# Nanobody substitutions against UPF0235 protein FJW79_00780

The target is UPF0235 protein FJW79_00780 from Actinomycetota.

Target sequence: MAGMALPPEVVAPHPDGVVVTVWVVPGASRDEVVGRHGGALRVRVTAPADGGRANRAAAALVARALGGEGGTVISGRASRRKRVVVAGVSAAAAAMRLQSVIGDG

Starting nanobody, numbered sequentially along the chain: QVQLQESGGGLVQPGGSLRLSCAASGDVDSIRMLGWYRQSPGKQRELVATITSGGSTGHVYSVKGRFTISRENAKNAWYLQMNSLKPEDTGVYYCHALDRGNRESWGQGTQVTVSS

Predicted structure:
């Protein structure tokens, strides 16, 4: 059983920061990091799933949650499961921030 | 900048307890978050627990219910109370601070060995 801790597949090192696997729910009532969805960080965004708006919103939300300088979707643009590179943050700092947001449970 | 120093490690039997301390100096008021990490030989350093300046805590599943992170505001010190220790908890434990400018500080580590 994977623990409540941040598993390696959710956040991984990248030369410019980290890459985060996210599961994106568009058209939600508010932007929020919700927790886990399998091996991904589950996020909700108010932006609709069209014209790349949900992608940009999810990347921005994840970057803010990690304290990064910016976020870019690098794969999964047409799917709920996406990979986002977040610049300006180490894997250690990212893990700590995400664990704090997710909490114990 | 912030300097961190861990203490309280040692040799303990399975089922035993230890309390680790992290003393901070320098620009301590700038610390937003503090975490405990551990590293076993040949493995990656992994997060154990975290606490924000507001007091919110998070513990990884493998230690939840056994380990508790806490802060003593008056002493610029953070603690990791470790109960019901298991051999797999063996490793070097580090404290790690993240300040408001996203600068990171690490302590030098303290060894915890759980062995019969």
């Amino acid at each position: 059983m994977a623990g409540m801790a941040l598993p390696p597949e959710v956040v991984a090192p990248h030369p410019d920061g980290v890459v985060v696997t996210v599961w994106v729910v568009p058209g939600a009532s508010r932007d929020e990091v919700v927790g886990r969805h399998g091996g991904a960080l589950r996020v909700r965004v108010t932006a609709p799933a069209d014209g790349g708006r949900a992608n940009r919103a999810a990347a921005a939300l994840v970057a803010r949650a990690l304290g990064g300088e910016g976020g870019t979707v690098i794969s999964g643009r047409a799917s709920r499961r996406k990979r986002v590179v977040v610049a300006g943050v180490s894997a250690a700092a990212a893990a700590m921030r995400l664990q704090s947001v997710i909490g114990d449970g | 900048q912030v300097q961190l120093q861990e203490s309280g490690g040692g040799l303990v039997q399975p089922g035993g307890s230890l309390r680790l301390s992290c003393a901070a100096s320098g620009d301590v008021d700038s610390i937003r978050m503090l975490g405990w990490y551990r590293q076993s030989p040949g493995k990656q350093r992994e997060l154990v627990a975290t606490i924000t300046s507001g007091g919110s805590t998070g513990h990884v599943y493998s230690v939840k219910g056994r380990f508790t992170i806490s802060r003593e505001n008056a002493k610029n010190a953070w603690y990791l109370q470790m109960n019901s220790l298991k051999p797999e908890d063996t490793g070097v434990y580090y404290c790690h601070a993240l300040d408001r400018g996203n600068r990171e500080s690490w302590g030098q580590g303290t060894q915890v060995t759980v062995s019969s």

All structures and binding changes here come from a prediction model's assessment of each interface, not from measurements.

## T50N/T57Q/G58Y

Q: In the binder's CDR2, T50 packs against target M96 and Q99, while T57 grazes D104 and G58 grazes Q99 and D104. How does T50N/T57Q/G58Y compare with the starting design, the first baseline?

A: It ranks lower and has no reliable pose. Tyrosine may crowd the space beside glycine, but the three effects cannot be separated.

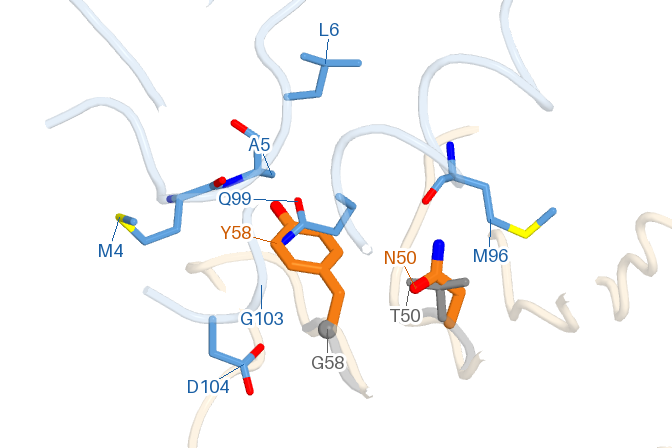
G58Y and T50N on the baseline pose near target M96, Q99 and D104, with old side chains gray, new ones orange and target residues blue. Dashes in these pictures mark polar contacts in a single prediction; the text goes by what most predictions agree on, which may be fewer bonds.

## G35R/T50E/H96L

Q: Binder G35 and T50 lie beside target M96, and H96 in CDR3 rests on A92. What does G35R/T50E/H96L do?

A: Predicted affinity is lower, and the model cannot place the mutant with confidence. Two new charges near a nonpolar methionine may be costly.

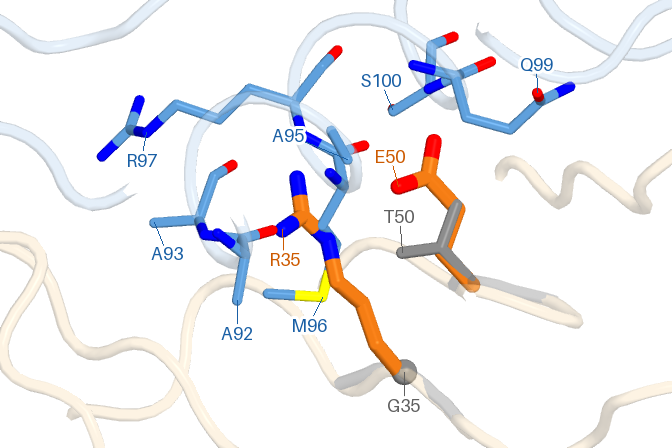
T50E and G35R on the baseline pose near target M96 and Q99.

## T50S/G58N/E104Y

Q: T50S/G58N/E104Y alters two of the same CDR2 sites and binder E104, which hydrogen-bonds to target S90. How does it fare?

A: It scores below the baseline, with an uncertain pose. Losing the carboxylate that pairs with S90 is one possible cause.

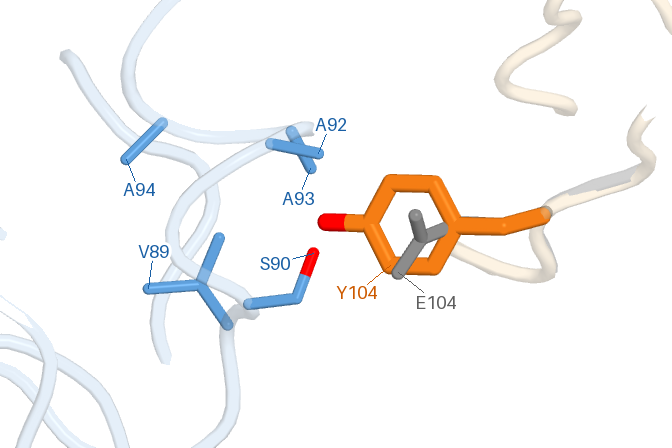
E104Y on the baseline pose near target S90.

## G58L/L98H/N102E

Q: Binder G58 skims target Q99 and D104. In CDR3, L98 lies against target A93, M96 and R97, and N102 hydrogen-bonds to R97 and the G67 backbone. What follows from G58L/L98H/N102E?

A: The mutant ranks lower, with no dependable pose. Histidine may match leucine's packing site poorly, and glutamate lacks asparagine's side-chain hydrogen-bond donor.

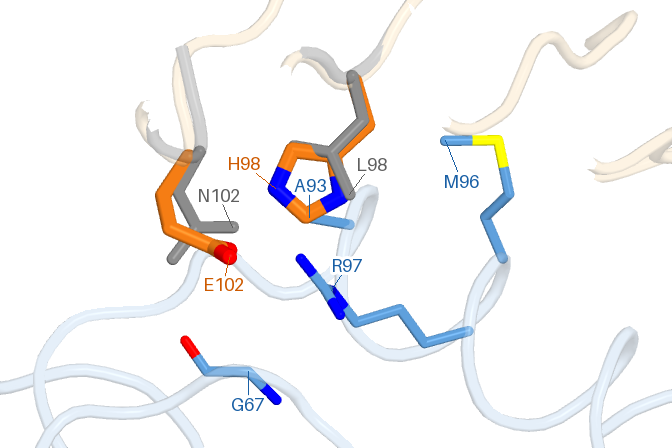
L98H and N102E on the baseline pose near target G67, M96 and R97.

## T50D/G58E/E104Q

Q: T50D/G58E/E104Q puts acids at the binder sites facing target M96, Q99 and D104, and neutralizes the partner of target S90. What is the effect?

A: It is expected to reduce affinity, and its placement is unresolved. Repulsion from target D104 could contribute.

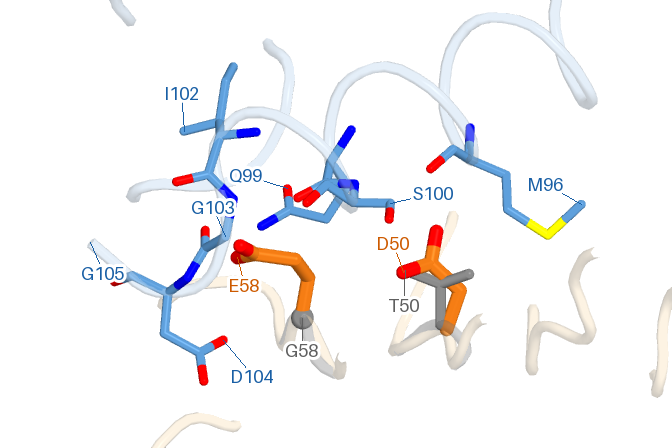
T50D and G58E on the baseline pose near target M96, Q99 and D104.

## D29S

Q: Binder D29, in CDR1, has no consistent target contact. Does D29S matter?

A: It ranks about level with the baseline and is not kept. Serine makes no steady contact either, which probably explains the tie, although binder L98 stops packing against target R97.

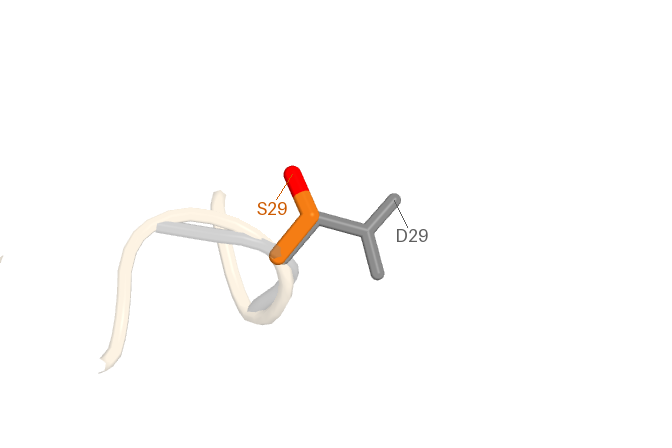
D29S with the old binder laid onto the new pose and no target residue close enough to draw.

## L34F/L98V/N102Q

Q: Binder L34 brushes target M96, L98 covers A93, M96 and R97, and N102 bonds to G67 and R97. How does L34F/L98V/N102Q rank?

A: Lower than the baseline, without a trustworthy pose. Each substitution keeps its chemical class, so size and shape may matter at one or more of these sites.

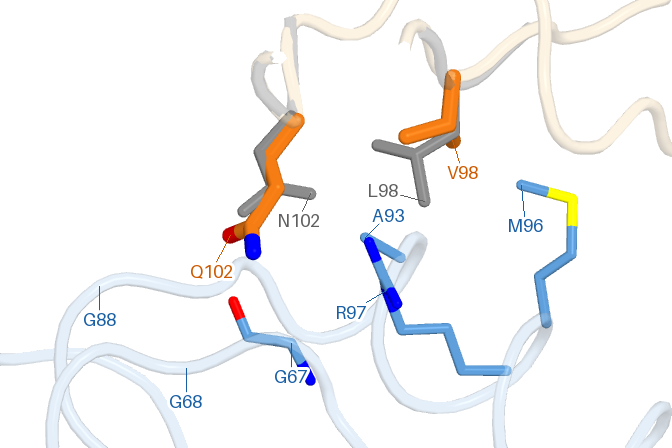
L98V and N102Q on the baseline pose near target G67, M96 and R97.

## T50G/H96Y/N102T

Q: T50G/H96Y/N102T replaces binder residues that contact target M96 and Q99, A92, and G67 and R97, respectively. What happens?

A: Predicted affinity is lower and the pose is uncertain. Glycine offers no side chain for packing, and threonine may not reach asparagine's partners, but neither is tested alone.

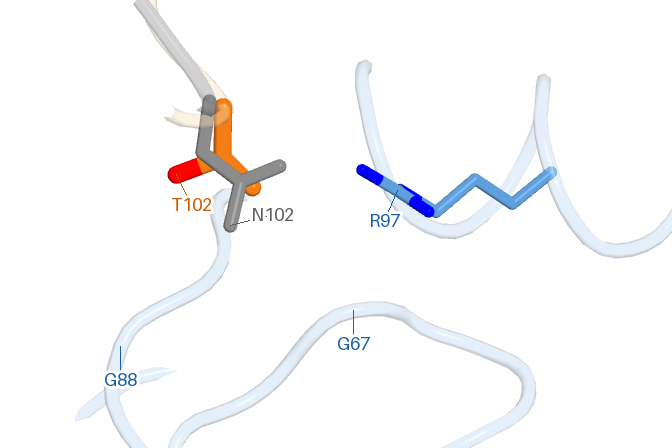
N102T on the baseline pose near target G67 and R97.

## R32N

Q: Binder R32, in CDR1, sits close to the likewise positive target R97. What does R32N change?

A: It is expected to enhance affinity and becomes the baseline. N32 hydrogen-bonds to R97, so a likely repulsion gives way to an attraction. Binder M33 also gains packing against target S100, and H59 adds hydrogen bonds with target Q99 and D104.

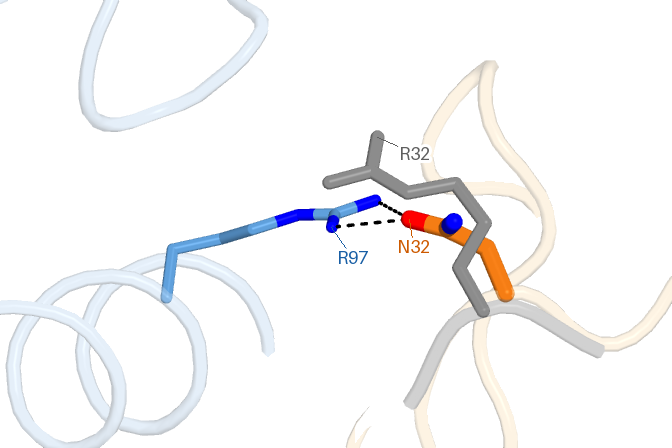
R32N beside target R97.

## L98F

Q: Binder L98 nestles against A93, M96 and R97 on the target helix. How does the aromatic substitution L98F compare?

A: It scores far below the baseline, and no convincing pose emerges. Phenylalanine is also hydrophobic, so the likely problem is fitting a larger, rigid ring where leucine sits.

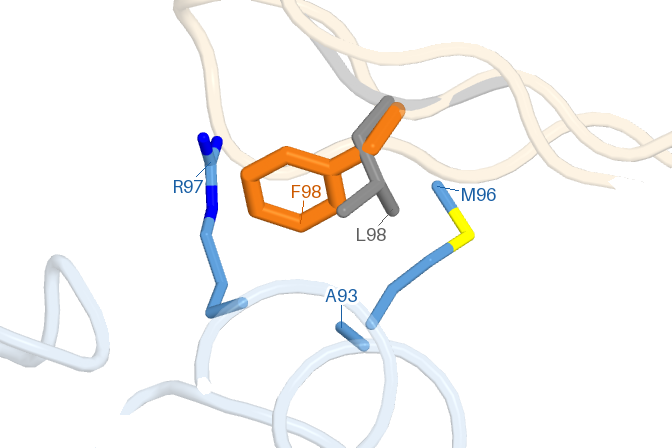
L98F on the baseline pose near target A93, M96 and R97.

## D29S/M33I/S56K

Q: Binder M33 packs against target M96, R97 and S100, while D29 and CDR2's S56 make no steady contact. What does D29S/M33I/S56K do?

A: It ranks higher, and all three substitutions enter the baseline. I33 keeps M96 and R97 but loses S100, and S29 still has no steady partner. K56 hydrogen-bonds to the target backbone at S100 and V101, and binder T57 gains bonds to D104, one of them backbone to backbone.

Lysine's long, positive side chain plausibly suits the exposed carbonyls at the helix end. D29S made little difference earlier, which points toward the other two, though neither is isolated.

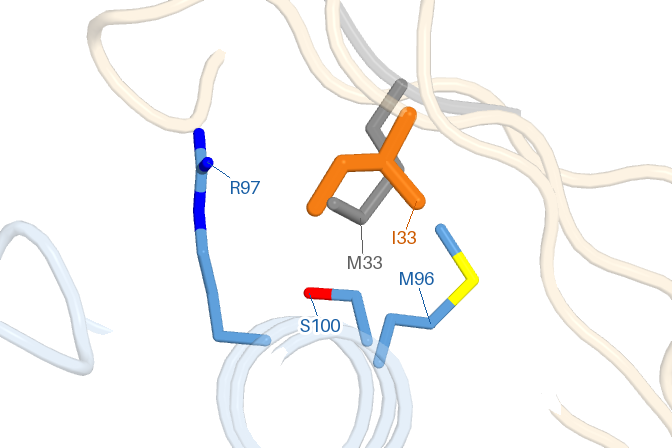
M33I beside target M96, R97 and S100.

## G58N

Q: Binder G58 only skims target Q99, G103 and D104. What is the result of G58N alone?

A: Predicted affinity is lower. N58 bonds to the target backbone at Q99 and D104 and packs against Q99 and G103, while binder K64 gains a salt bridge with D104. However, K56 loses its bond to V101 and T57 loses its bonds to D104. A side chain here seems to displace more useful neighboring contacts.

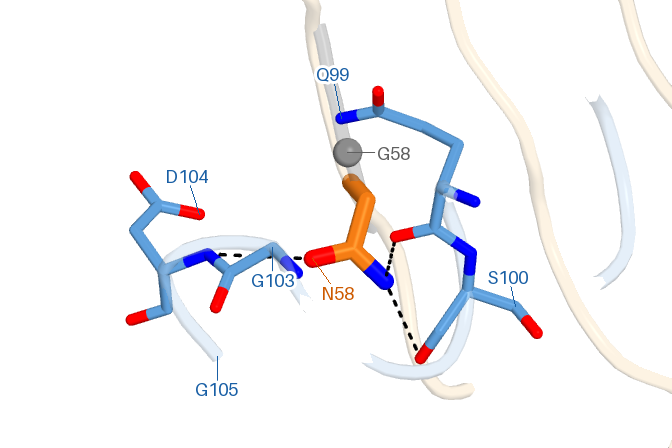
G58N beside target Q99, G103 and D104.

## H96W

Q: Binder H96 now rests against target A92 and M96. How does H96W fare?

A: It ranks far lower, and the model finds no secure placement. Tryptophan's double ring may be too large for this spot against the helix.

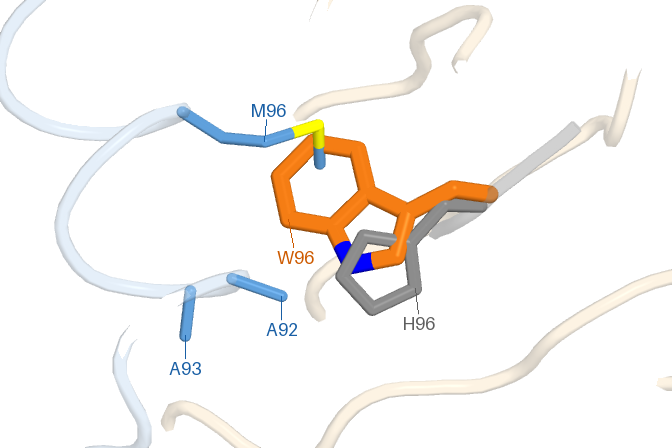
H96W on the baseline pose near target A92 and M96.

## T57E/G58F/E104N

Q: Binder T57 hydrogen-bonds to target D104, G58 lies beside that residue, and binder E104 bonds to target S90. What follows from T57E/G58F/E104N?

A: The mutant scores far below the baseline, with an unreliable pose. Charge repulsion at D104, crowding at binder position 58 and a shorter reach toward S90 could all contribute.

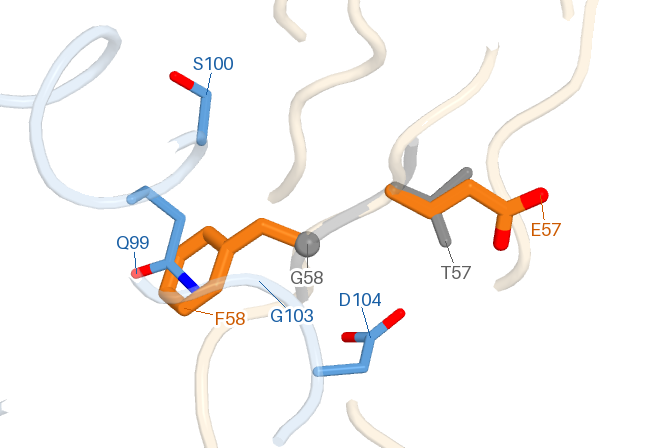
G58F and T57E on the baseline pose near target Q99, G103 and D104.

## G35Y/H59Y/H96V

Q: Binder G35 grazes target M96, H59 hydrogen-bonds to D104, and H96 contacts A92 and M96. What is the effect of G35Y/H59Y/H96V?

A: Predicted affinity is much lower, and the pose is unsettled. Tyrosine may not fit in glycine's place, though replacing either histidine could also be responsible.

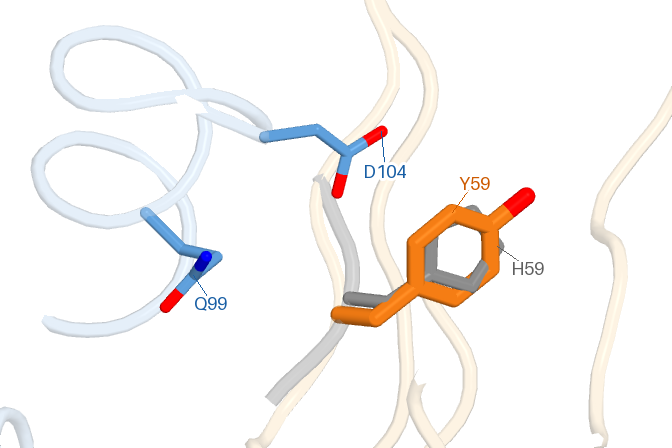
H59Y on the baseline pose near target Q99 and D104.

## T50S/K56R/G58A

Q: Binder T50 packs against target M96 and Q99, K56 bonds to the S100 and V101 backbone, and G58 skims Q99, G103 and D104. How does T50S/K56R/G58A compare?

A: It ranks lower. S50 trades its packing for a hydrogen bond to Q99, R56 bonds to the backbone of S100 and I102, and A58 packs against Q99 and G103. Binder K64 no longer packs against D104. The lost packing may outweigh the gains, but no single substitution can be blamed.

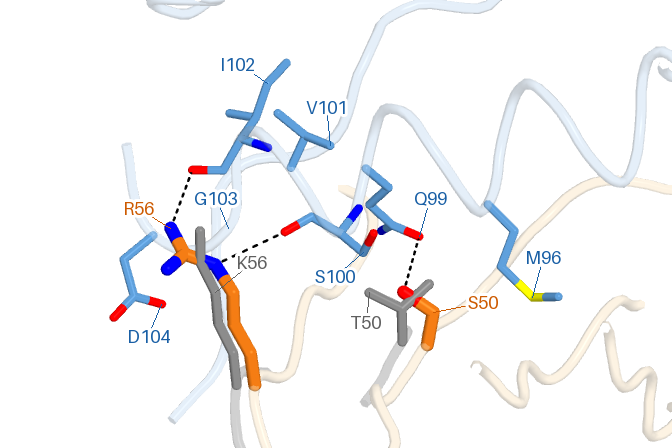
K56R and T50S beside target M96, Q99, S100 and I102.

## K56N/H59W/D99L

Q: Binder K56 bonds to target S100 and V101, H59 to D104, and the backbone of binder D99 to R97. What does K56N/H59W/D99L do?

A: It is expected to reduce affinity sharply, and no credible pose results. Asparagine probably lacks lysine's reach, tryptophan adds bulk beside D104, and leucine removes a negative charge near R97.

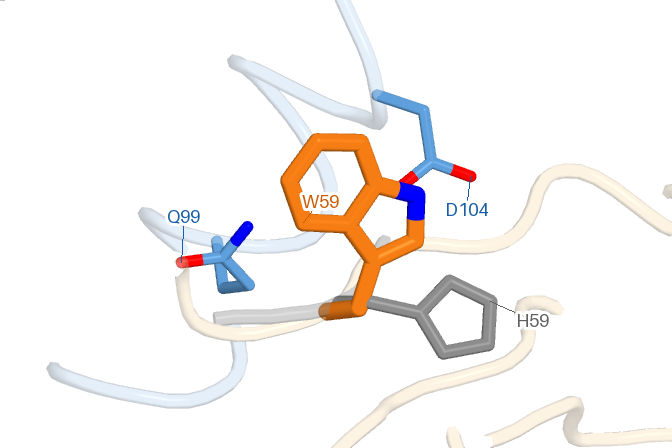
H59W on the baseline pose near target Q99 and D104.

## L98E

Q: L98E puts an acid where binder L98 packs against target A93, M96 and the positive R97. How does it rank?

A: Far below the baseline, with no well-defined pose. Any attraction to R97 apparently cannot repay burying a charge against alanine and methionine. Together with L98F, this suggests that both shape and nonpolar character matter.

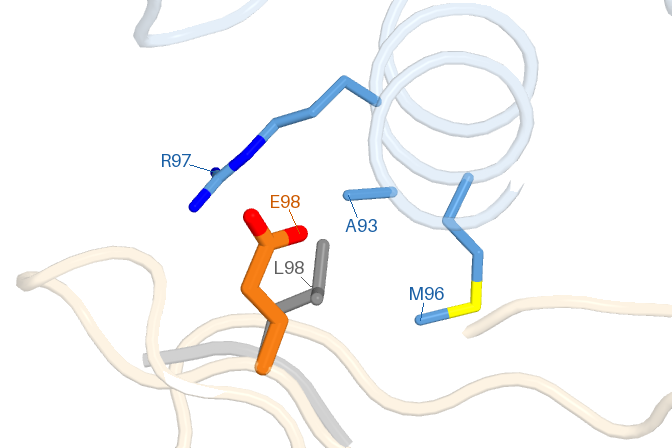
L98E on the baseline pose near target A93, M96 and R97.

## T52F

Q: Binder T52, in CDR2, makes only glancing contact with target S100. What happens with T52F?

A: The mutant ranks far lower. F52 packs against S100 and no other contact is seen to be lost, so the contacts do not explain the drop.

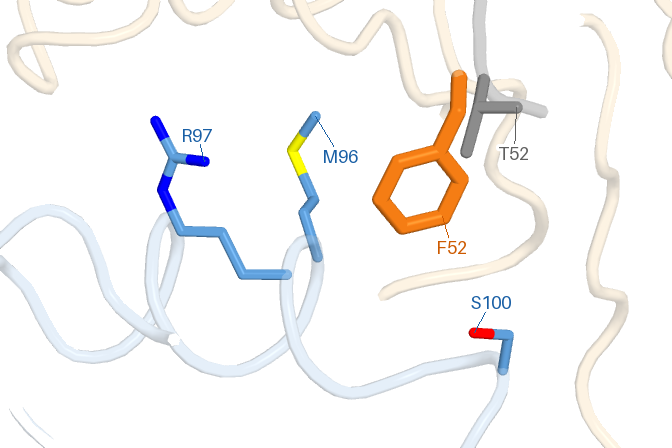
T52F beside target M96, R97 and S100.

## What this target wants from a binder

The best design carries D29S/R32N/M33I/S56K and ranks far above the start, with a moderately confident predicted interface.

Final sequence: QVQLQESGGGLVQPGGSLRLSCAASGDVSSINILGWYRQSPGKQRELVATITSGGKTGHVYSVKGRFTISRENAKNAWYLQMNSLKPEDTGVYYCHALDRGNRESWGQGTQVTVSS

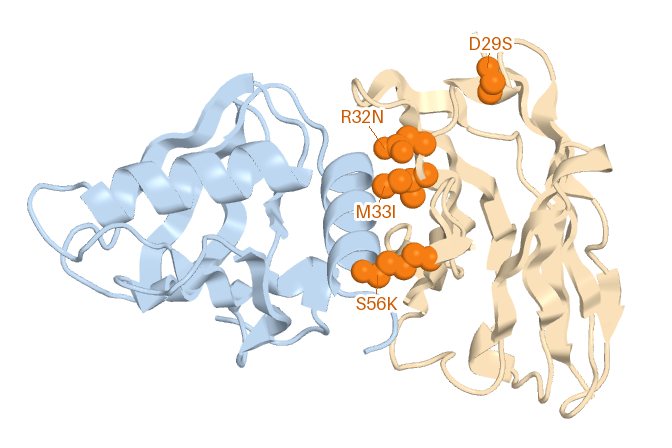
The final complex, with the target pale blue, the binder pale orange and side chains that differ from the start as orange spheres.

The predictions favor close packing along the target helix at A92 to Q99. Binder I33, Y37, L47, T50, H96 and L98 surround target M96, while W106 helps cover A92. Position 98 appears to need a medium-sized aliphatic side chain, and position 96 prefers histidine to tryptophan.

Around this core, they favor polar partners. Neutral amides at binder N32 and N102 meet target R97, and binder E104 meets S90. The long, positive K56 reaches the backbone at the helix end, while T57, H59 and K64 hold target D104, with glycine retained at binder position 58. Many of these residues change only in combination or not at all, so their individual importance is less certain.

The predictions argue against a positive charge at binder position 32, an acid at 98, and bulky rings at 52, 96 or 98. They also discourage new contacts that cost existing ones, as at position 58.